Target, a TipAS antibiotic-recognition domain-containing protein from Clostridium: MCPLLYTNTNNKEKWGDINQETSEIFKGFAELRNSDPGSEEVQELVRRWQKYITDNFYTCTNEILSGLGLMYVEDERFKENLDKNGEGTAKLMAEAIKIYCSK

Starting nanobody (VHH), the first reference: QVQLQESGGGLEQAGDSLRLSCAASGLTSSINGFGWFRQAPGKEREFVAYINGDGSKTYYTNSVKGRFTISRDNAKNTVYLQMNSLKPEDTAVYYCARQYLPGYIDDEYYYDYWGQGTQVTVSS

Predicted complex (target, then binder):
């Protein structure tokens, strides 16, 4: 069994675009984790996340998105999972989503 | 509390068809996606298929594309897996699972409730 099977993209696609987009968005938040949550760059990433959820999972209203943001920091399991991308990722996401949904 | 109950498993011959059902009860909603996973003897549980909240998006692992179809009936809170052209390699316990966290559809971490499984056995 190839130990890199899950990371091997040899152009045989499983559902790679949906999982890759998730990864890119989470890593994007991690790269910006020390940035102002209200900055244009961070807020655009929240918009991208909301659209991605809506396009691929379910209609993600601002009410639903606000609930997800709270869950990211209030549930330690969710916080730890997101922070595997970089410590502080979940906190940035939660703060950024709160700003986004308050507009 | 959500409960998921799979049914419809059984013994089939290669080339046959079988439909699995996953009835969801308790606090559940049409926004939740669902996945089917399977576990063959001696192997890790693996992703089979995913359906999103309103059924508009479906995804399949490569080994079942063109043979299996996931669908849902939100009025009945039931998810289905139609399995056509069955192969011995499809022999496994099949589990349905409710997605609670949008993200990686093939990662069990993103699913919070699981059925107890239904056995599908395909003989050559």
């Amino acid at each position: 069994m190839c130990p890199l099977l899950y990371t091997n993209t040899n152009n045989k696609e499983k559902w790679g675009d949906i999982n890759q987009e998730t990864s890119e968005i989470f890593k994007g938040f991690a790269e910006l984790r020390n940035s102002d949550p209200g900055s244009e760059e961070v807020q655009e990433l929240v918009r991208r996340w909301q659209k991605y959820i809506t396009d691929n999972f379910y209609t993600c209203t601002n009410e639903i998105l606000s609930g997800l943001g709270l869950m990211y920091v209030e549930d330690e399991r969710f916080k730890e999972n997101l922070d595997k991308n970089g410590e502080g990722t979940a906190k940035l996401m939660a703060e950024a989503i709160k700003i986004y949904c308050s507009k | 509390q959500v409960q998921l109950q799979e049914s419809g498993g059984g013994l089939e011959q290669a080339g046959d068809s079988l439909r699995l059902s996953c009835a969801a009860s308790g606090l559940t909603s049409s926004i939740n996606g669902f996945g089917w996973f399977r576990q063959a003897p001696g192997k890790e549980r693996e992703f089979v298929a995913y359906i999103n909240g309103d059924g508009s998006k479906t995804y399949y692992t490569n080994s079942v594309k063109g043979r299996f179809t996931i669908s849902r009936d939100n009025a009945k809170n039931t998810v289905y897996l139609q399995m056509n052209s069955l192969k011995p390699e499809d022999t496994a316990v099949y589990y349905c699972a409710r997605q609670y966290l949008p993200g990686y559809i093939d990662d069990e971490y993103y699913y919070d409730y699981w059925g107890q499984g239904t056995q599908v056995t395909v003989s050559s």

The site was largely helical and included the target's aromatic W15, F26, F57, Y58 and F78 and polar N19, D75, R77 and N81. The binder met it mainly through CDR3 and CDR2. Both chains were numbered sequentially, without an antibody scheme. All structures and effects on binding described here were computed, not measured in a laboratory.

## Mutant 1: G103V

G103V in CDR3 made predicted binding much weaker. The glycine had only grazed target N19, T22 and F57, whereas valine pressed against T22 and W49. Binder G53 lost its backbone hydrogen bond to target F57, and binder Q99 and Y104 each lost a contact, suggesting that the branched side chain disturbed a close fit.

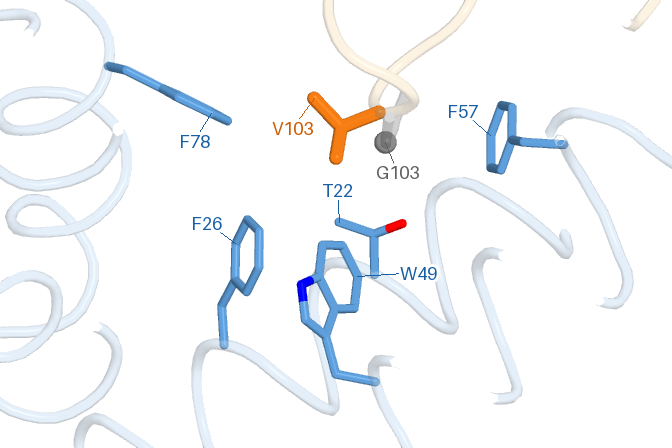
G103V near target T22, W49 and F57, with the old side chain gray, the new one orange and target residues blue. Throughout, dashed lines are the polar contacts of just the one model drawn; only those that persist from model to model count as bonds in the text.

## Mutant 2: Y50F

Y50F in CDR2 outperformed the reference in silico and replaced it. Both rings lay against target F57, so the contacts did not explain the gain. The tyrosine hydroxyl may have been costly to bury without a partner.

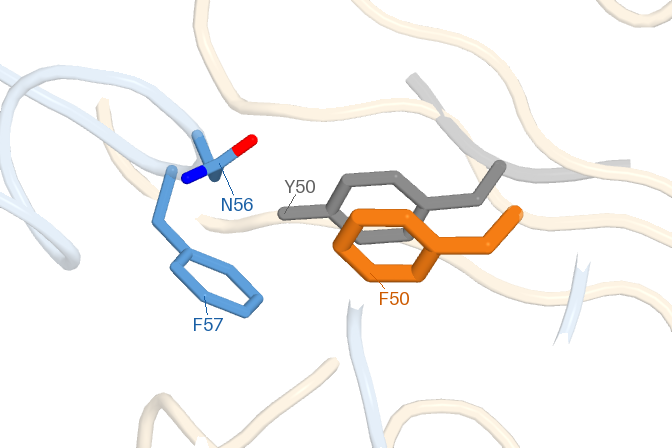
Y50F beside target N56 and F57.

## Mutant 3: Y100R/L101A

The CDR3 pair Y100R/L101A was predicted to improve binding and was carried forward. Arginine kept the tyrosine's contact with target M71 and added a salt bridge to D75, while alanine touched M71 and F78 as leucine had. Charge pairing was a plausible cause, although this mutant could not separate the edits.

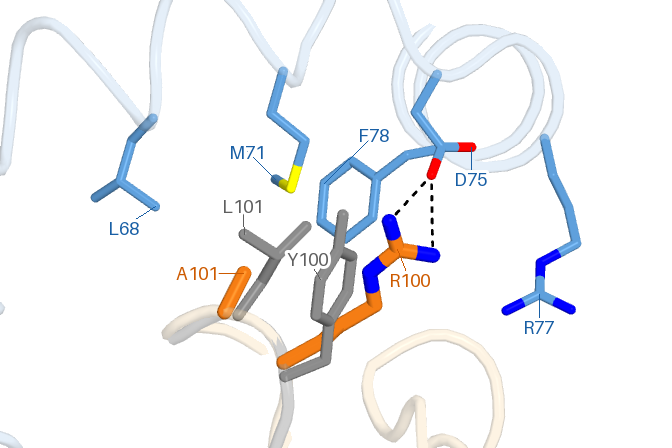
Y100R/L101A near target M71, D75 and F78.

## Mutant 4: R100Y/I105V

With R100Y/I105V in CDR3, predicted affinity fell. Tyrosine reached target F78 but gave up the salt bridge to D75. Valine retained the contacts with target I18 and F57 and the backbone hydrogen bond to N19, but no longer reached W15. Either loss could have contributed.

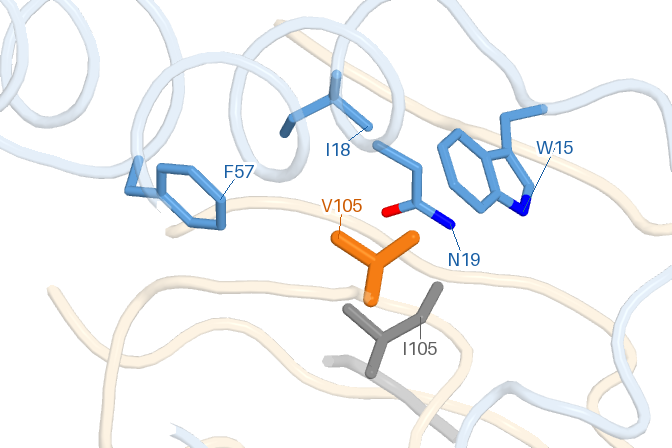
I105V among target W15, I18, N19 and F57.

## Mutant 5: G103A/Y110N

G103A/Y110N, both in CDR3, scored far below the reference. Alanine touched target F78 instead of the residues that glycine had skimmed. Asparagine exchanged the tyrosine's packing on F78 for a hydrogen bond to N81. Crowding at binder position 103 would agree with G103V, but the missing ring might also have mattered.

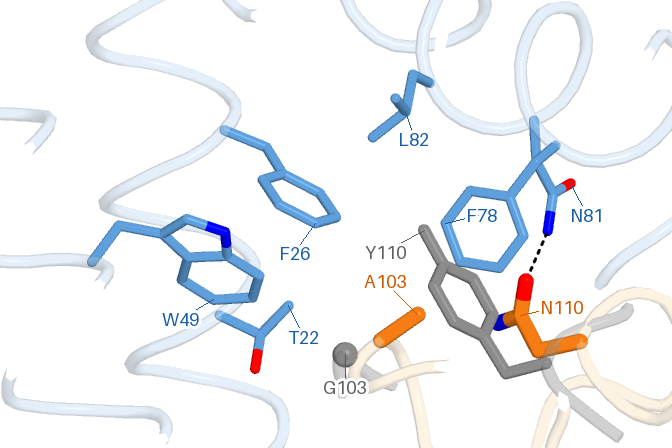
G103A/Y110N near target W49, F78 and N81.

## Mutant 6: R100Y

R100Y alone underperformed in silico. Tyrosine again rested on target M71 and F78 and could not form the salt bridge to D75. This isolated a benefit of arginine, probably from its charge, and showed that I105V was not needed to explain the decline in mutant 4.

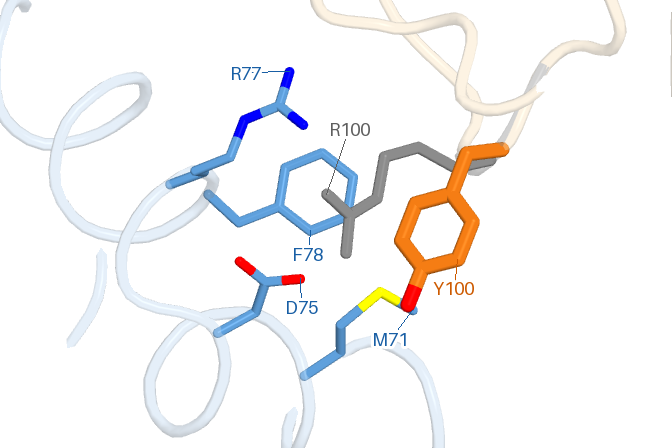
R100Y near target M71, D75 and F78.

## Mutant 7: Y110W

Y110W left predicted binding essentially unchanged and was not kept. Tyrosine had packed on target F78, and the larger indole also reached F26, N81 and L82, hydrogen bonding to N81. However, binder A101 lost target F78 and binder I105 lost target W15, which may have offset the broader contact.

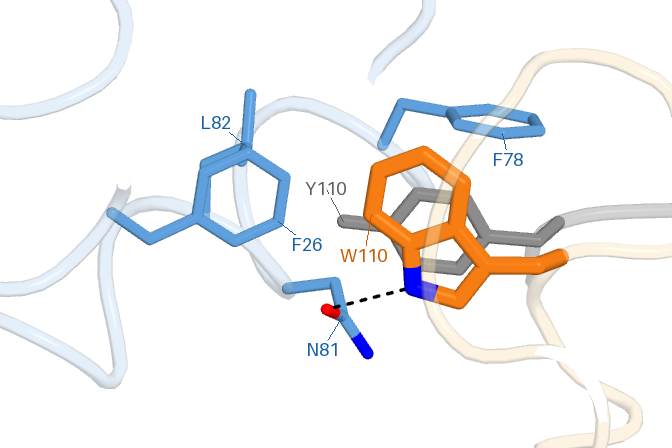
Y110W among target F26, F78, N81 and L82.

## Mutant 8: F50W/D106A

F50W in CDR2 with D106A in CDR3 scored level with the reference, which was retained. Tryptophan added target I18 to the existing F57 contact. Alanine gave up the aspartate's packing on target W15 and hydrogen bond to N19. The edits could have been individually neutral or have cancelled out.

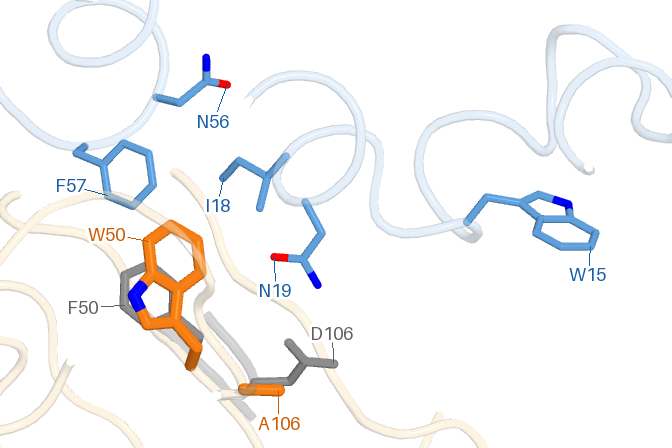
F50W/D106A near target W15, I18, N19 and F57.

## Mutant 9: A101W

A101W was predicted to impair binding. Alanine had touched target M71 and F78, but tryptophan kept only F78 despite its size. The space beside these residues probably suited a methyl group better than a large, rigid ring.

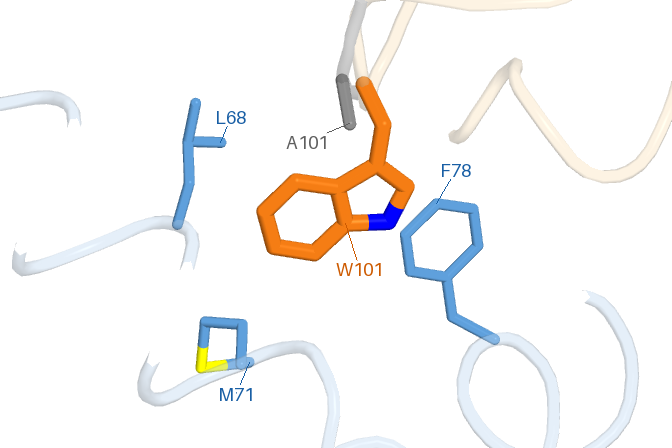
A101W near target L68, M71 and F78.

## Mutant 10: Y111P

Predicted affinity fell sharply with Y111P in CDR3, and the mutant could not be placed reliably on the target. The tyrosine had made no consistent contact with the target, so the effect was probably indirect. Proline restricts the backbone and lacks an amide hydrogen, and it may have distorted the loop.

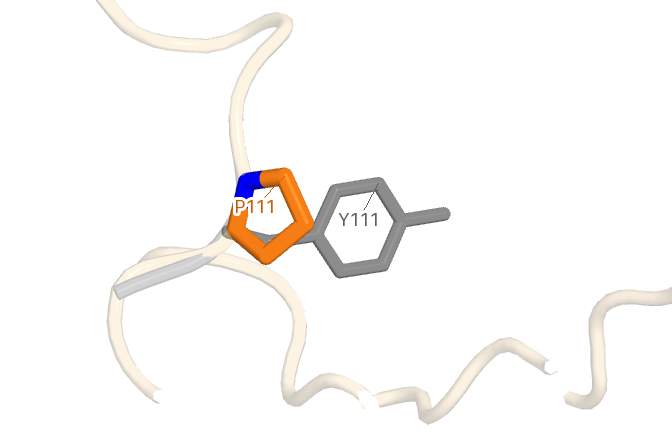
Y111P overlaid on the reference pose, with no target residue close enough to draw.

## Mutant 11: I31P

I31P in CDR1 gave weaker predicted binding. Both residues lay against target Y58, leaving no lost contact to account for the result. Proline may have fitted the ring less well or constrained CDR1 unfavorably.

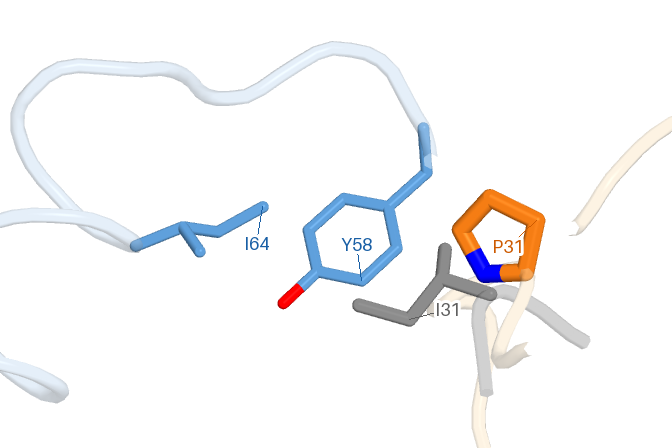
I31P near target Y58 and I64.

## Mutant 12: A101R

A101R underperformed by a wide margin in silico. Arginine preserved the contacts with target M71 and F78 and even added a salt bridge to D75. As with tryptophan, bulk was a likely problem, perhaps compounded by a second positive charge next to binder R100.

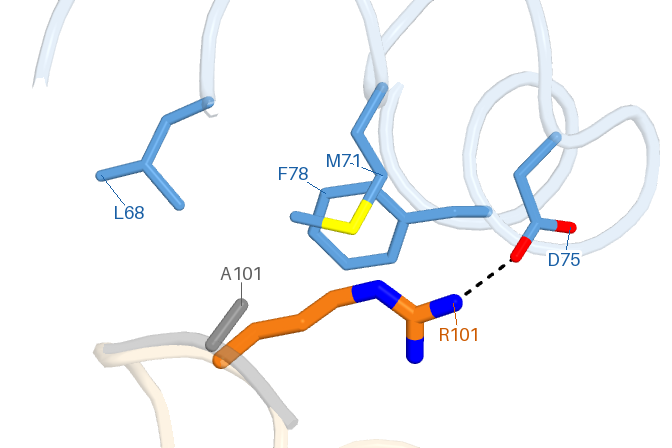
A101R near target M71, D75 and F78.

## Mutant 13: G53S

G53S in CDR2 made no appreciable difference to predicted affinity and was not adopted. Serine kept the glycine's backbone hydrogen bond to target F57, added another from its side chain and touched Y58. Binder I105 meanwhile lost target W15. A small polar residue thus appeared tolerated, without net benefit.

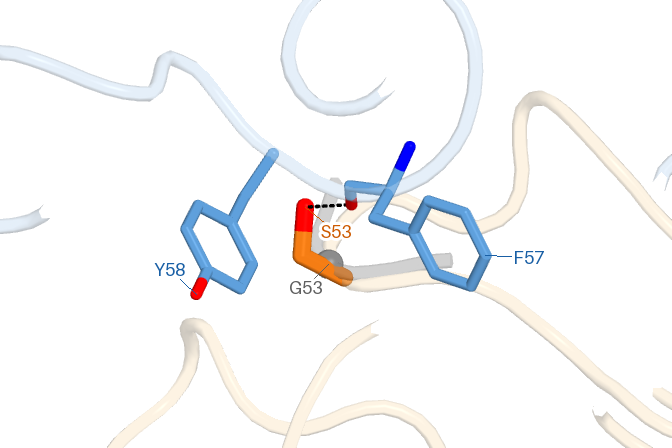
G53S beside target F57 and Y58.

## Mutant 14: Y109D

Predicted affinity rose with Y109D in CDR3, and this mutant became the reference. Tyrosine had simply packed against target R77, whereas aspartate also formed a salt bridge with it and a hydrogen bond to N81. Binder D107 and Y110 gained contacts with target N81 too. A carboxylate appeared to complement this polar, positively charged patch better than a ring.

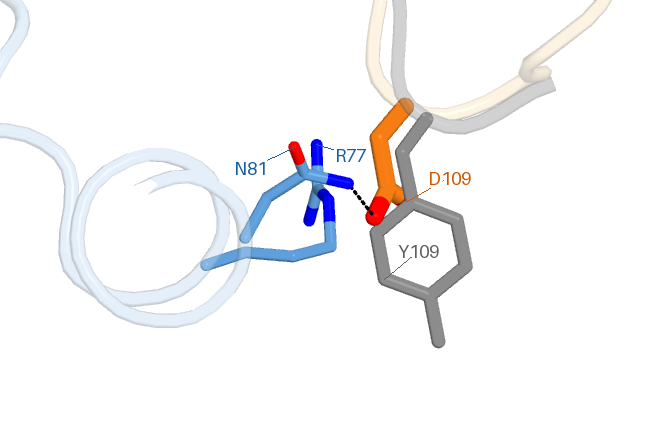
Y109D beside target R77 and N81.

## Mutant 15: Y110V

Y110V scored far below the reference. Valine still touched target F78 but lost the tyrosine's packing and hydrogen bond with N81, and binder D109 also lost its hydrogen bond to that residue. Together with the tolerated tryptophan, this suggested a preference for a large aromatic side chain able to hydrogen bond.

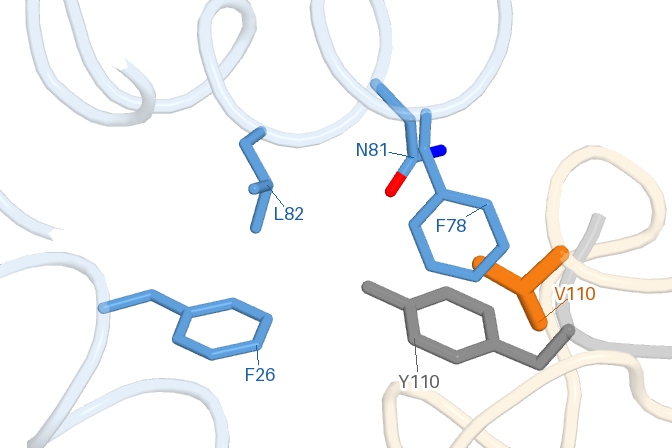
Y110V near target F78, N81 and L82.

## Mutant 16: R100P

R100P made predicted binding far weaker. Arginine had paired with target D75, despite lying near the like-charged R77, and proline offered only packing on F78. Binder Q99, D107 and D109 also lost contacts, although others formed. The larger decline than with tyrosine suggested that backbone strain added to the loss of charge.

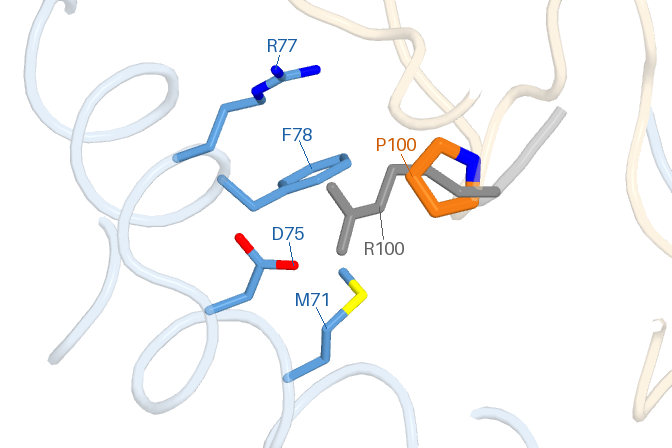
R100P near target D75, R77 and F78.

## Final design and target preferences

The best design, mutant 14, carried Y50F/Y100R/L101A/Y109D. It far outperformed the starting nanobody in silico, and its interface was predicted with confidence.

Final sequence: QVQLQESGGGLEQAGDSLRLSCAASGLTSSINGFGWFRQAPGKEREFVAFINGDGSKTYYTNSVKGRFTISRDNAKNTVYLQMNSLKPEDTAVYYCARQRAPGYIDDEDYYDYWGQGTQVTVSS

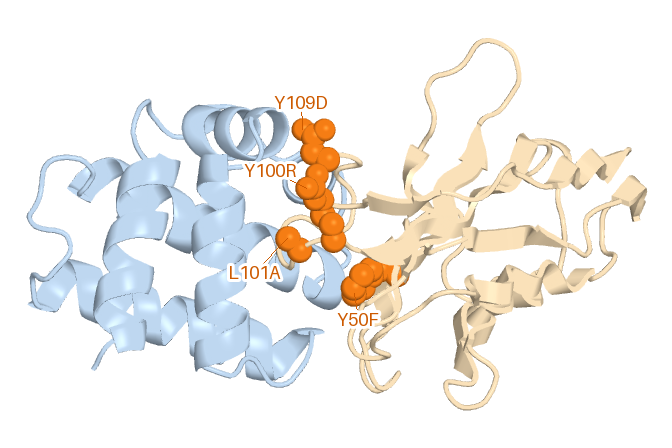
The final complex, with the target pale blue, the binder pale orange and side chains differing from the start as orange spheres.

The predictions favored nonpolar packing supported by complementary charges. Binder F50, P102 and I105 gathered around target F57, binder F47 and Y59 met target W15, binder Y104 covered target T22 and F26, and binder I31 rested on target Y58. Of these, F47, Y59, P102 and Y104 were never varied, so their importance was inferred from contacts alone.

On the binder, the favored choices were phenylalanine over tyrosine at 50, arginine at 100 facing target D75, and aspartate at 109 facing target R77 and N81. Small residues suited positions 101 (alanine) and 103 (glycine), while 110 did best with tyrosine or tryptophan against target F78 and N81. The predictions disfavored bulk at 101 or 103, valine at 110, and proline at 31, 100 or 111. Extra contacts, even a salt bridge, did not by themselves ensure stronger predicted binding.